# Fitting an antibody to a greasy helical surface on a bacterial mobile element protein

The difficulty with this target is its surface chemistry. The site is mostly helical and crowded with aromatic and aliphatic side chains, with a few histidines and charged residues among them. A binder must cover that greasy surface with side chains of the right size while still satisfying the polar groups around it. The target is a mobile element protein from bacteria, and the sequence shown may be only one domain of it. The binder is an antibody Fv with a heavy and a light chain, and numbering runs sequentially along each chain.

Structures here are modelled, and every binding verdict rests on a computed score for the interface, not on a measurement.

Target sequence: MTPEPATYLEYRFPAEVISHAVWLYHLFGLSFRDVELILAERGIVVSHESIRQWCLKFGGDFAAKL

Starting design: VH: QVQLQESGPGLVKPSETLSLTCTVSGGSISSSFYVWGWIRQPPGKGLEWIGSILSSGVTNYNPSLKSRVTISVDTSKNQFSLKMNSMTAADTAVYYCARWNPGVLSSSSAKPHLSAAYWGQGTLVTVSS VL: QSALTQPPSVSGAPGQRVAISCTGSSADIGAGNYVHWYQQLPRTAPKLLIYGNSKRPSGVPDRFSGSQSGTSASLVITGLQPEDEADYFCQSIDNSLRAEVFGTGTKVTVL

This is the structural model for those sequences.
């Protein structure tokens, strides 16, 4: 089996969606699973693990790049 | 076009609870990423954020007010509300409801912003015996 | 106050340039959080004027501009007009408080 990069759907979300998820986590203090459910209400299918990775990667941008 | 309108009593006695409602028209609370909330302005003074709520019912409050503030949402009525306990003369202000629009400025940065793009007309609440 | 500090007032003649400072801290503007600006005409609700440091909503004239550097932001009005006489507030997010914060407000007077 040949390893594949992350699926296009998980990798290519609009910056607005990623930013909104990071914003909900940091400012409203929501769990990653709660963020997953809020996004699903808008038809955005992404796992809470992907949201966790976004928050790790972009949390400095939201909280400050120092 | 989304419109917000505050309603509630203009006069509250000291130590009593303020109760305000914001009615949303021209858009739905339940169908968006928008953030809903309350801001106040004492006469001749600046703006103070009170707190915010999501359509899911999740809240975030100004830490200086958190102990006496409750914000709730009723999506079936397309309304959200403010209750503030233990009112004093210092709480006399114009109270605004508002909608914050989240967004980003660049596809290369996920840095969010949250701007209060829509405001109600405001309602004066006077705390007096 | 400790959140965002603005001069209480600035003034200018019609056609002149005025600038309004908004000074924050390492917890808000200095943390890289965006600055938004609101115009409040007498006896009216605030209106969003600038968002994301420098972006203008539709219908806001290009004589209004915003910028940010370090822990501070600035709103500039060029070609000052009588209808620009209002109160102006900056706003950002304070990360340590997990709270939205407003500036102290600046009254612009057109002479």
């Amino acid at each position: 089996m040949t390893p594949e990069p992350a699926t296009y759907l998980e990798y290519r979300f609009p910056a607005e969606v990623i930013s909104h998820a990071v914003w909900l986590y940091h400012l409203f203090g929501l769990s990653f699973r709660d963020v997953e459910l809020i996004l699903a209400e808008r038809g955005i299918v992404v796992s809470h693990e992907s949201i966790r990775q976004w928050c790790l990667k972009f949390g400095g941008d939201f909280a400050a790049k120092l | 076009q989304v419109q917000l309108q505050e309603s509630g009593p203009g006069l509250v006695k000291p130590s009593e609870t303020l109760s305000l409602t914001c009615t949303v028209s021209g858009g739905s609370i339940s169908s968006s990423f928008y953030v809903w909330g309350w801001i106040r302005q004492p006469p001749g003074k600046g703006l103070e954020w009170i707190g915010s709520i999501l359509s899911s019912g999740v809240t975030n409050y100004n830490p200086s007010l958190k102990s006496r503030v409750t914000i709730s949402v009723d999506t079936s009525k397309n309304q959200f509300s403010l209750k503030m306990n233990s009112m004093t003369a210092a709480d006399t202000a114009v109270y605004y409801c508002a909608r914050w629009n989240p967004g980003v400025l660049s596809s290369s940065s996920a840095k969010p912003h949250l701007s209060a793009a829509y405001w109600g007309q405001g309602t004066l609440v006077t705390v007096s015996s | 106050q400790s959140a965002l500090t603005q001069p209480p007032s600035v003034s200018g003649a019609p056609g002149q340039r005025v600038a309004i400072s908004c000074t924050g801290s390492s917890a808000d503007i200095g943390a890289g959080n965006y600055v938004h600006w609101y115009q409040q005409l007498p006896r009216t609700a605030p209106k969003l004027l600038i968002y994301g440091n420098s972006k203008r909503p539709s219908g806001v004239p290009d004589r209004f501009s915003g910028s940010q550097s370090g822990t501070s932001a600035s709103l500039v009005i060029t070609g000052l007009q009588p209808e620009d006489e209002a109160d102006y507030f900056c706003q950002s997010i304070d990360n340590s408080l997990r709270a939205e914060v407003f500036g102290t407000g600046t009254k612009v007077t057109v002479l």

On the target, W23, L24, L27 and F28 supply much of the hydrophobic surface, H20 and H26 are histidines, and E16, E41 and R42 carry charge. The starting design had no reliable modelled placement on this surface, so a step compared with it has no trustworthy earlier contacts to draw on.

## Step 1: heavy L54F and light R98K

Against the running best, here the starting design, heavy L54F with light R98K was predicted to leave a poorer binder. Position 54 lies in CDR-H2, where the substitution exchanged an aliphatic side chain for a larger aromatic one. Light position 98 lies in CDR-L3, where lysine kept arginine's positive charge but lost its broad, flat head group. No dependable contacts were modelled for either residue, so the loss cannot be assigned to one of them. Neither substitution was kept.

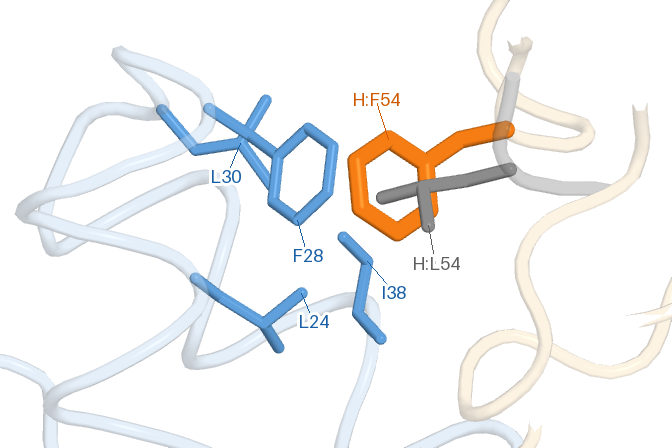
Heavy L54F in close-up, with the old side chain gray, the new one orange and target residues L24, F28, L30 and I38 blue. Only one of the repeated predictions is pictured each time, with dashes for its possible hydrogen bonds; only those that persist from model to model count as bonds in the text.

## Step 2: heavy V58Y, heavy L114D and light G30V

Looking at heavy V58Y, heavy L114D and light G30V together, the predicted binding verdict was neutral. V58Y put a large aromatic ring in CDR-H2, L114D put a negative charge in place of a greasy side chain in CDR-H3, and G30V added bulk to CDR-L1. The modelled placement was again too uncertain to show what any of them touched. A neutral total may hide opposing effects, so it does not show that each change was harmless. The starting design stayed the running best.

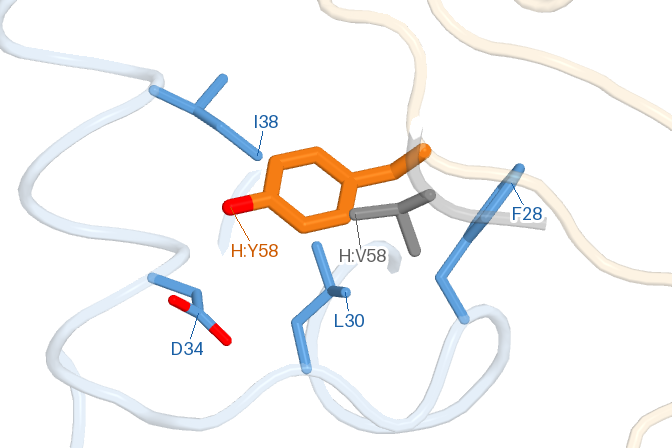
Heavy V58Y in close-up, with target residues F28, L30, D34 and I38.

## Step 3: light G30L and light R98N

Change: light G30L with light R98N. Predicted effect on the binder's hold on the target: looser. G30L placed a bulky aliphatic group in CDR-L1, while R98N removed a positive charge from CDR-L3 and left a shorter, neutral polar side chain. As in step 1, the arginine at light 98 was replaced in a design that ranked worse, but again with a partner. No trustworthy contacts separated the two, and neither was carried forward.

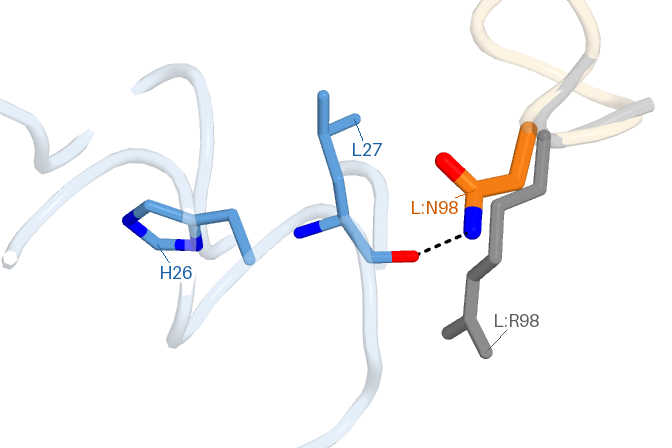
Light R98N in close-up, with target residues H26 and L27.

## Step 4: heavy K111Y and light G32D

The predicted verdict on heavy K111Y with light G32D was reduced binding. In CDR-H3, K111Y traded a flexible positive charge for an aromatic ring. In CDR-L1, G32D added a negative charge where there had been no side chain. The model gave no dependable contact for either, so the contacts do not explain the result. The starting design remained the running best.

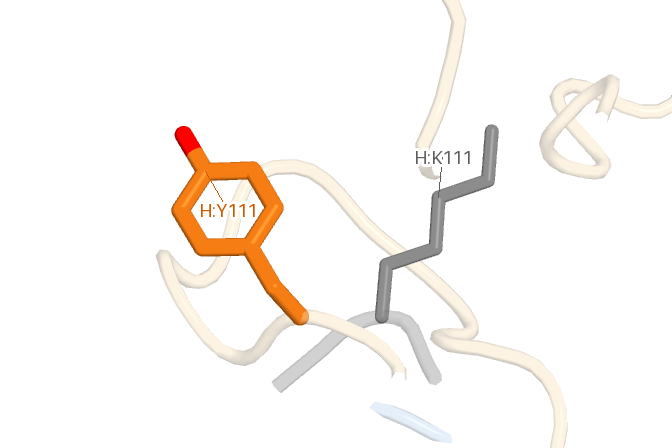
Heavy K111Y in close-up, with no target residue close enough to be drawn.

## Step 5: heavy S32D and light A31V

The affinity of the heavy S32D and light A31V variant for the target was estimated to be close to that of the running best. Here the model did show contacts. The backbone of heavy D32, in CDR-H1, formed a hydrogen bond to target R42, and light V31, in CDR-L1, made only marginal contact with D61 and F62. Because the bond came from the backbone, it did not depend directly on the new aspartate side chain. Neither substitution was carried forward.

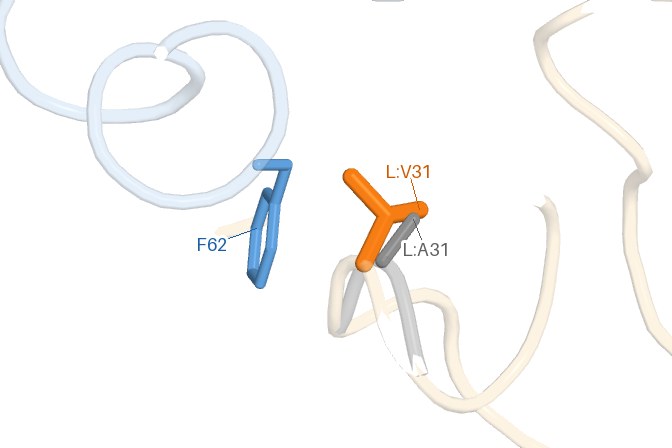
Light A31V in close-up, with target residue F62.

## Step 6: heavy V35F, heavy P102Y and heavy P112S

The triple mutant heavy V35F, P102Y and P112S was classed, by prediction, as affinity-reducing. V35F enlarged a CDR-H1 side chain. P102Y and P112S each removed a proline from CDR-H3, one in favor of a large aromatic and the other of a small polar group. Losing two prolines may have loosened the loop's shape, though no reliable contacts were available to test that. The three changes cannot be separated, and none was kept.

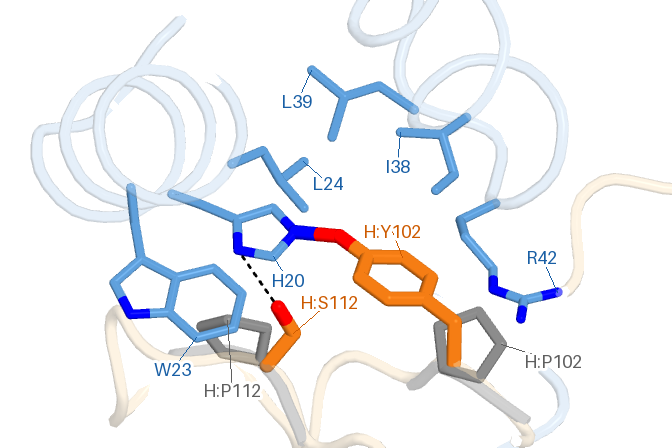
Heavy P112S and heavy P102Y in close-up, with target residues H20, W23, L24, I38, L39 and R42.

## Step 7: heavy S55Y and heavy P112F

Against the running best, heavy S55Y with heavy P112F was predicted to leave the binder unchanged. S55Y added an aromatic ring to CDR-H2, and P112F replaced a CDR-H3 proline with a larger greasy side chain. Extra aromatic surface therefore brought no predicted net gain in this pairing. The contacts were too uncertain to say why, and the starting design still stood.

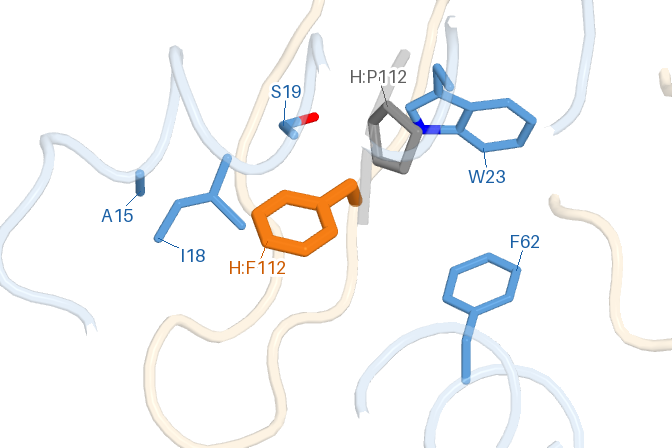
Heavy P112F in close-up, with target residues A15, I18, S19, W23 and F62.

## Step 8: heavy S52D and light A99G

Looking at heavy S52D with light A99G, the predicted binding verdict was unfavorable. S52D introduced a negative charge in CDR-H2, while A99G removed a methyl group from CDR-L3. One possible reason is that a charge is costly to bury near a mostly greasy surface, but no dependable contact confirmed that position 52 was buried. Neither substitution was adopted.

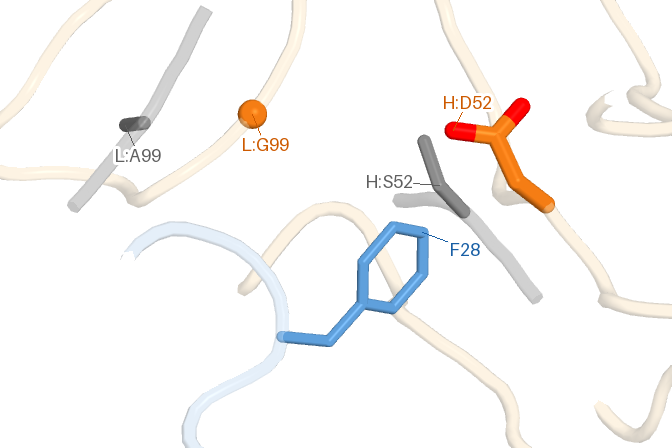
Heavy S52D and light A99G in close-up, with target residue F28.

## Step 9: heavy S55R, light R98H and light A99G

Change: heavy S55R, light R98H and light A99G. Predicted effect on the binder's hold on the target: looser. S55R added a long, positively charged side chain to CDR-H2. In CDR-L3, R98H replaced arginine with a shorter aromatic side chain, and A99G appeared for a second time. Light R98 had now been replaced by lysine, asparagine and histidine, each time in a design that ranked worse and each time with partners. That pattern is suggestive, not proof. The starting design was retained.

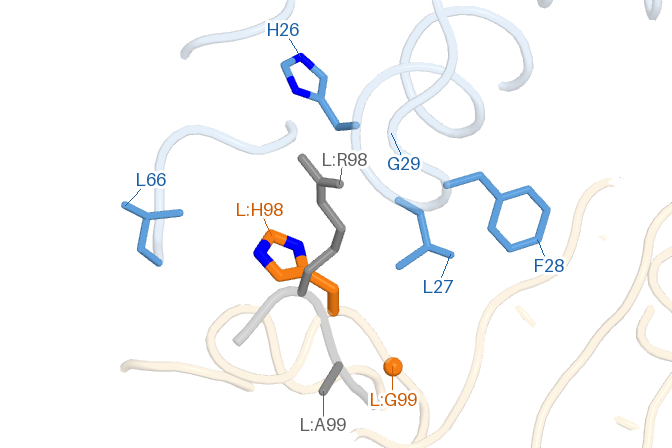
Light R98H and light A99G in close-up, with target residues H26, L27, F28, G29 and L66.

## Step 10: heavy S52D, heavy P102K and heavy G103S

The predicted verdict on heavy S52D, P102K and G103S was reduced binding. S52D returned with new partners, P102K replaced a CDR-H3 proline with a flexible positive charge, and G103S added a small polar side chain next to it. Both designs carrying S52D had now ranked worse, as had both designs that replaced P102. The model offered no reliable contacts to divide the blame, and nothing was carried forward.

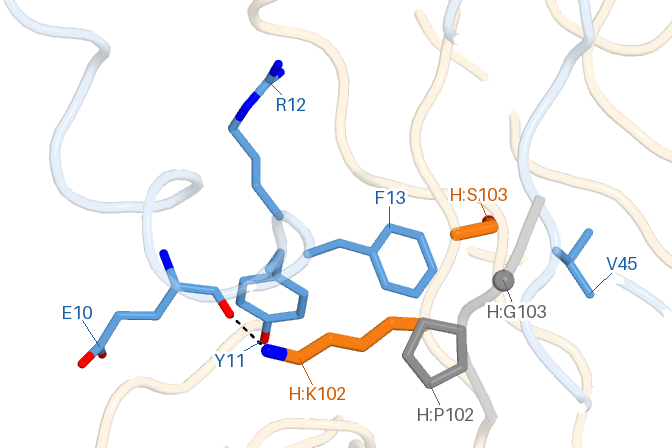
Heavy P102K and heavy G103S in close-up, with target residues E10, Y11, R12, F13 and V45.

## Step 11: heavy S32G and heavy L54I

The affinity of the heavy S32G and L54I variant for the target was estimated to be far higher than that of the running best. Heavy G32, in CDR-H1, formed a backbone hydrogen bond to R42. Heavy I54, in CDR-H2, packed against H20, L24 and F28. D32 had made the same backbone bond in step 5 without a predicted gain, so that bond alone does not account for the jump. Isoleucine may suit this greasy patch by staying hydrophobic without phenylalanine's bulk, but the pair was not separated. Both substitutions were carried forward in the new running best.

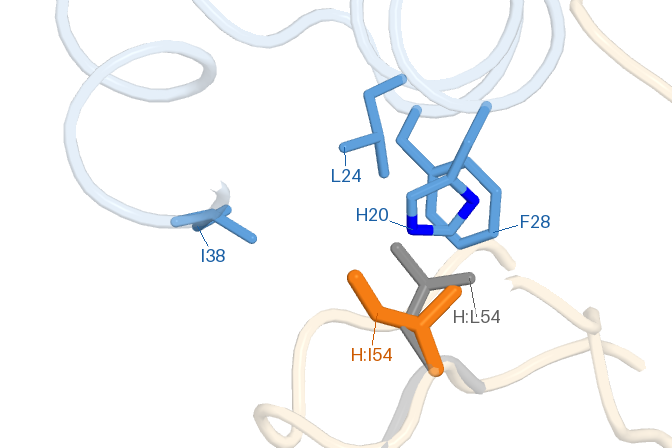
Heavy L54I in close-up, with target residues H20, L24, F28 and I38.

## Step 12: heavy V35A, heavy H113N and light N95I

The triple mutant heavy V35A, heavy H113N and light N95I was classed, by prediction, as affinity-enhancing. In CDR-H1, V35 had packed on F28, and the smaller A35 packed on both W23 and F28. In CDR-H3, H113 had grazed W23, and N113 made similarly light contact with S19 and W23. In CDR-L3, N95 had made no steady contact, whereas I95 packed on H26. The binder also shifted: heavy L105 gained packing on S19, and heavy P112 moved from S19 to H26. The smaller side chain at position 35 may have allowed a closer fit, but the shift and the other changes prevent a firm assignment. All three joined the running best.

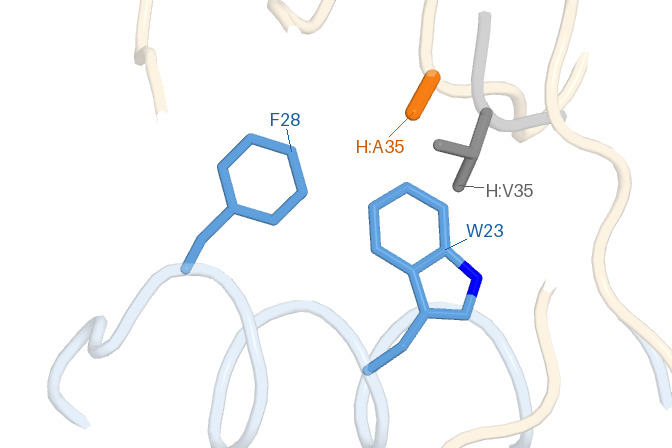
Heavy V35A in close-up, with target residues W23 and F28.

## Step 13: heavy S30N and heavy Y34A

Against the running best, heavy S30N with heavy Y34A was predicted to leave a poorer binder. Both residues lie in CDR-H1. S30 had touched R42 lightly, and N30 did the same. Y34 had touched W23 lightly, and so did A34, despite losing its aromatic ring. The direct contacts therefore do not explain the drop. Neither substitution was kept.

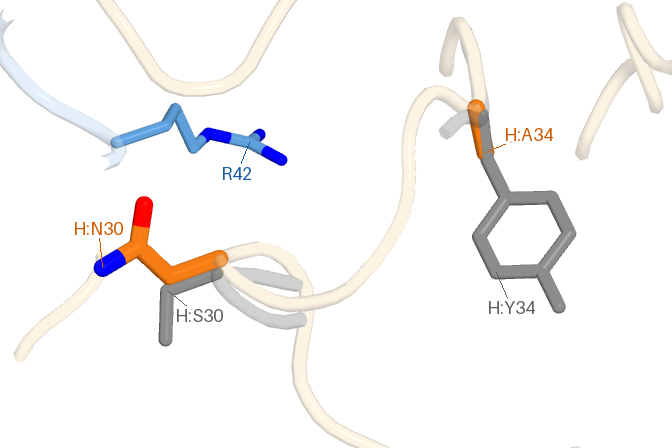
Heavy S30N and heavy Y34A in close-up, with target residue R42.

## Step 14: heavy G103Y, heavy A110L and heavy S115Y

Looking at heavy G103Y, A110L and S115Y, the predicted binding verdict was favorable. All three lie in CDR-H3. A110 had packed on K57, while L110 reached A15, I18 and F58, a greasier set of neighbors that may suit its larger aliphatic side chain. G103 gave up a backbone hydrogen bond to S19, and Y103 made no steady contact. Position 115 had none before or after. Elsewhere, the heavy S30 backbone bonded to R42, V104 packed on A15 and L114 packed on L27, while heavy L105 lost S19 and light I95 lost H26. The three were not tested apart, and all were carried forward.

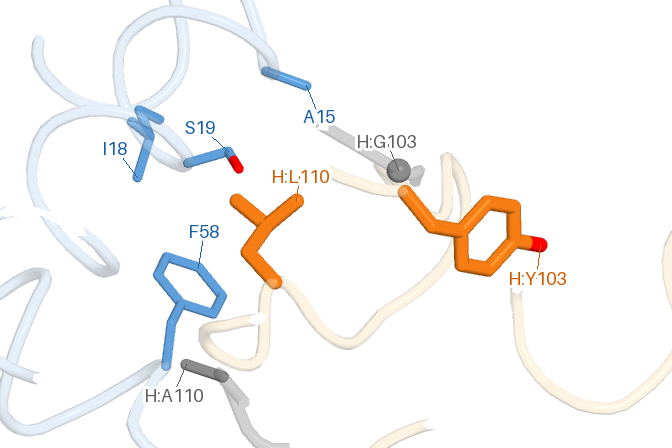
Heavy A110L and heavy G103Y in close-up, with target residues A15, I18, S19 and F58.

## Step 15: heavy F33Q and heavy K111V

Change: heavy F33Q with heavy K111V. Predicted effect on the binder's hold on the target: much looser. In CDR-H1, F33 had packed on E16, V17, H20, R42 and I44, whereas Q33 kept only H20. In CDR-H3, K111 had brushed F58, and V111 brushed G59 and G60 instead. The S30 backbone bond to R42 and the L110 packing on I18 also disappeared, although V58 gained packing on F28. Replacing a large aromatic with a polar side chain probably cost much of this contact, but K111V came with it. Neither was kept.

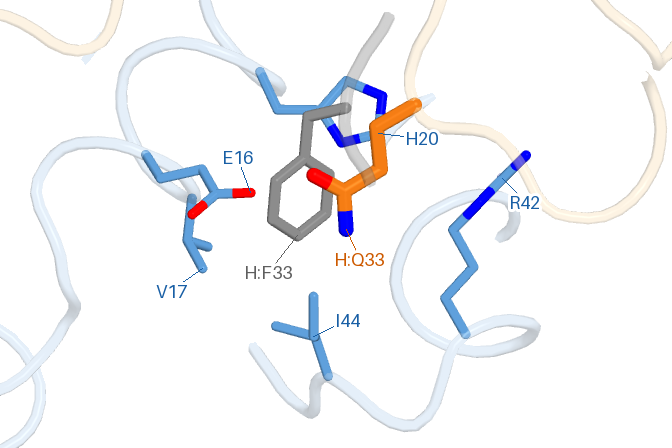
Heavy F33Q in close-up, with target residues E16, V17, H20, R42 and I44.

## The best design

The step 14 design finished as the overall best, predicted to bind far better than the starting design. It carries heavy S32G, V35A, L54I, G103Y, A110L, H113N and S115Y, and light N95I.

Final design: VH: QVQLQESGPGLVKPSETLSLTCTVSGGSISSGFYAWGWIRQPPGKGLEWIGSIISSGVTNYNPSLKSRVTISVDTSKNQFSLKMNSMTAADTAVYYCARWNPYVLSSSSLKPNLYAAYWGQGTLVTVSS VL: QSALTQPPSVSGAPGQRVAISCTGSSADIGAGNYVHWYQQLPRTAPKLLIYGNSKRPSGVPDRFSGSQSGTSASLVITGLQPEDEADYFCQSIDISLRAEVFGTGTKVTVL

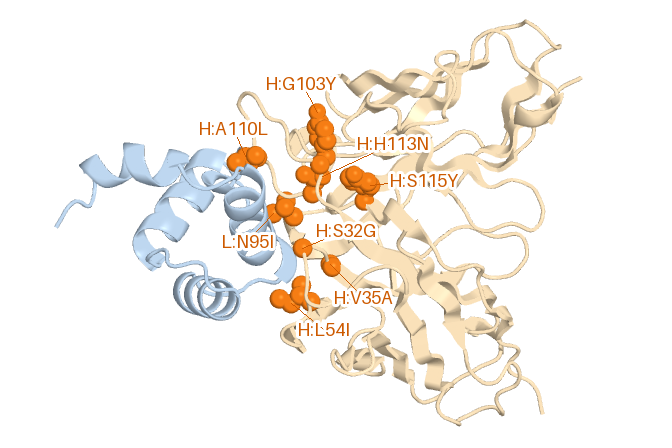
The whole final complex, with the target pale blue, the binder pale orange and the side chains that differ from the start shown as orange spheres.

## What this target wants from a binder

The predictions favor a hydrophobic heavy-chain surface with a few well-placed polar contacts. In CDR-H1, F33 covers E16, V17, H20, R42 and I44, and an aromatic there looks valuable, although its only replacement was tested alongside K111V. The backbones of S30 and G32 bond to R42. Glycine at 32 came with the largest gain, while aspartate came with no change. Position 35 appears to prefer a small side chain: alanine was part of an improvement and phenylalanine part of a loss.

In CDR-H2, I54 packs on W23, L24, F28 and I38. A branched aliphatic is favored there over phenylalanine, though neither was tested alone. V58 packs on L30, but tyrosine there came with no net change. The N60 side chain bonds to the backbone of L27 and packs on F28, so it is worth keeping, though it was never varied.

In CDR-H3, the aliphatics V104 and L110 cover A15, with V104 also reaching S19 and L110 reaching I18 and F58. P102 and P112 pack on W23, and P112 also meets V22 and H26. Replacing P102 accompanied two losses. Replacing P112 gave one loss and one neutral result, so the case for it is weaker. L114 packs on W23 and L27, yet aspartate there was part of a neutral result in the starting design, so its importance rests on contacts alone.

On the light chain, I93 packs on L27. The R98 side chain bonds to the backbone of H26 and packs on L27 and G29. Every replacement of R98 came in a poorer design, which favors keeping arginine, though none was isolated.

The changes to avoid first are a polar side chain at heavy 33, bulk at heavy 35 and aspartate at heavy 52. Light A99G also deserves caution. The last two appeared only in poorer designs, once together, and always with partners, so testing each alone would be the most informative next step.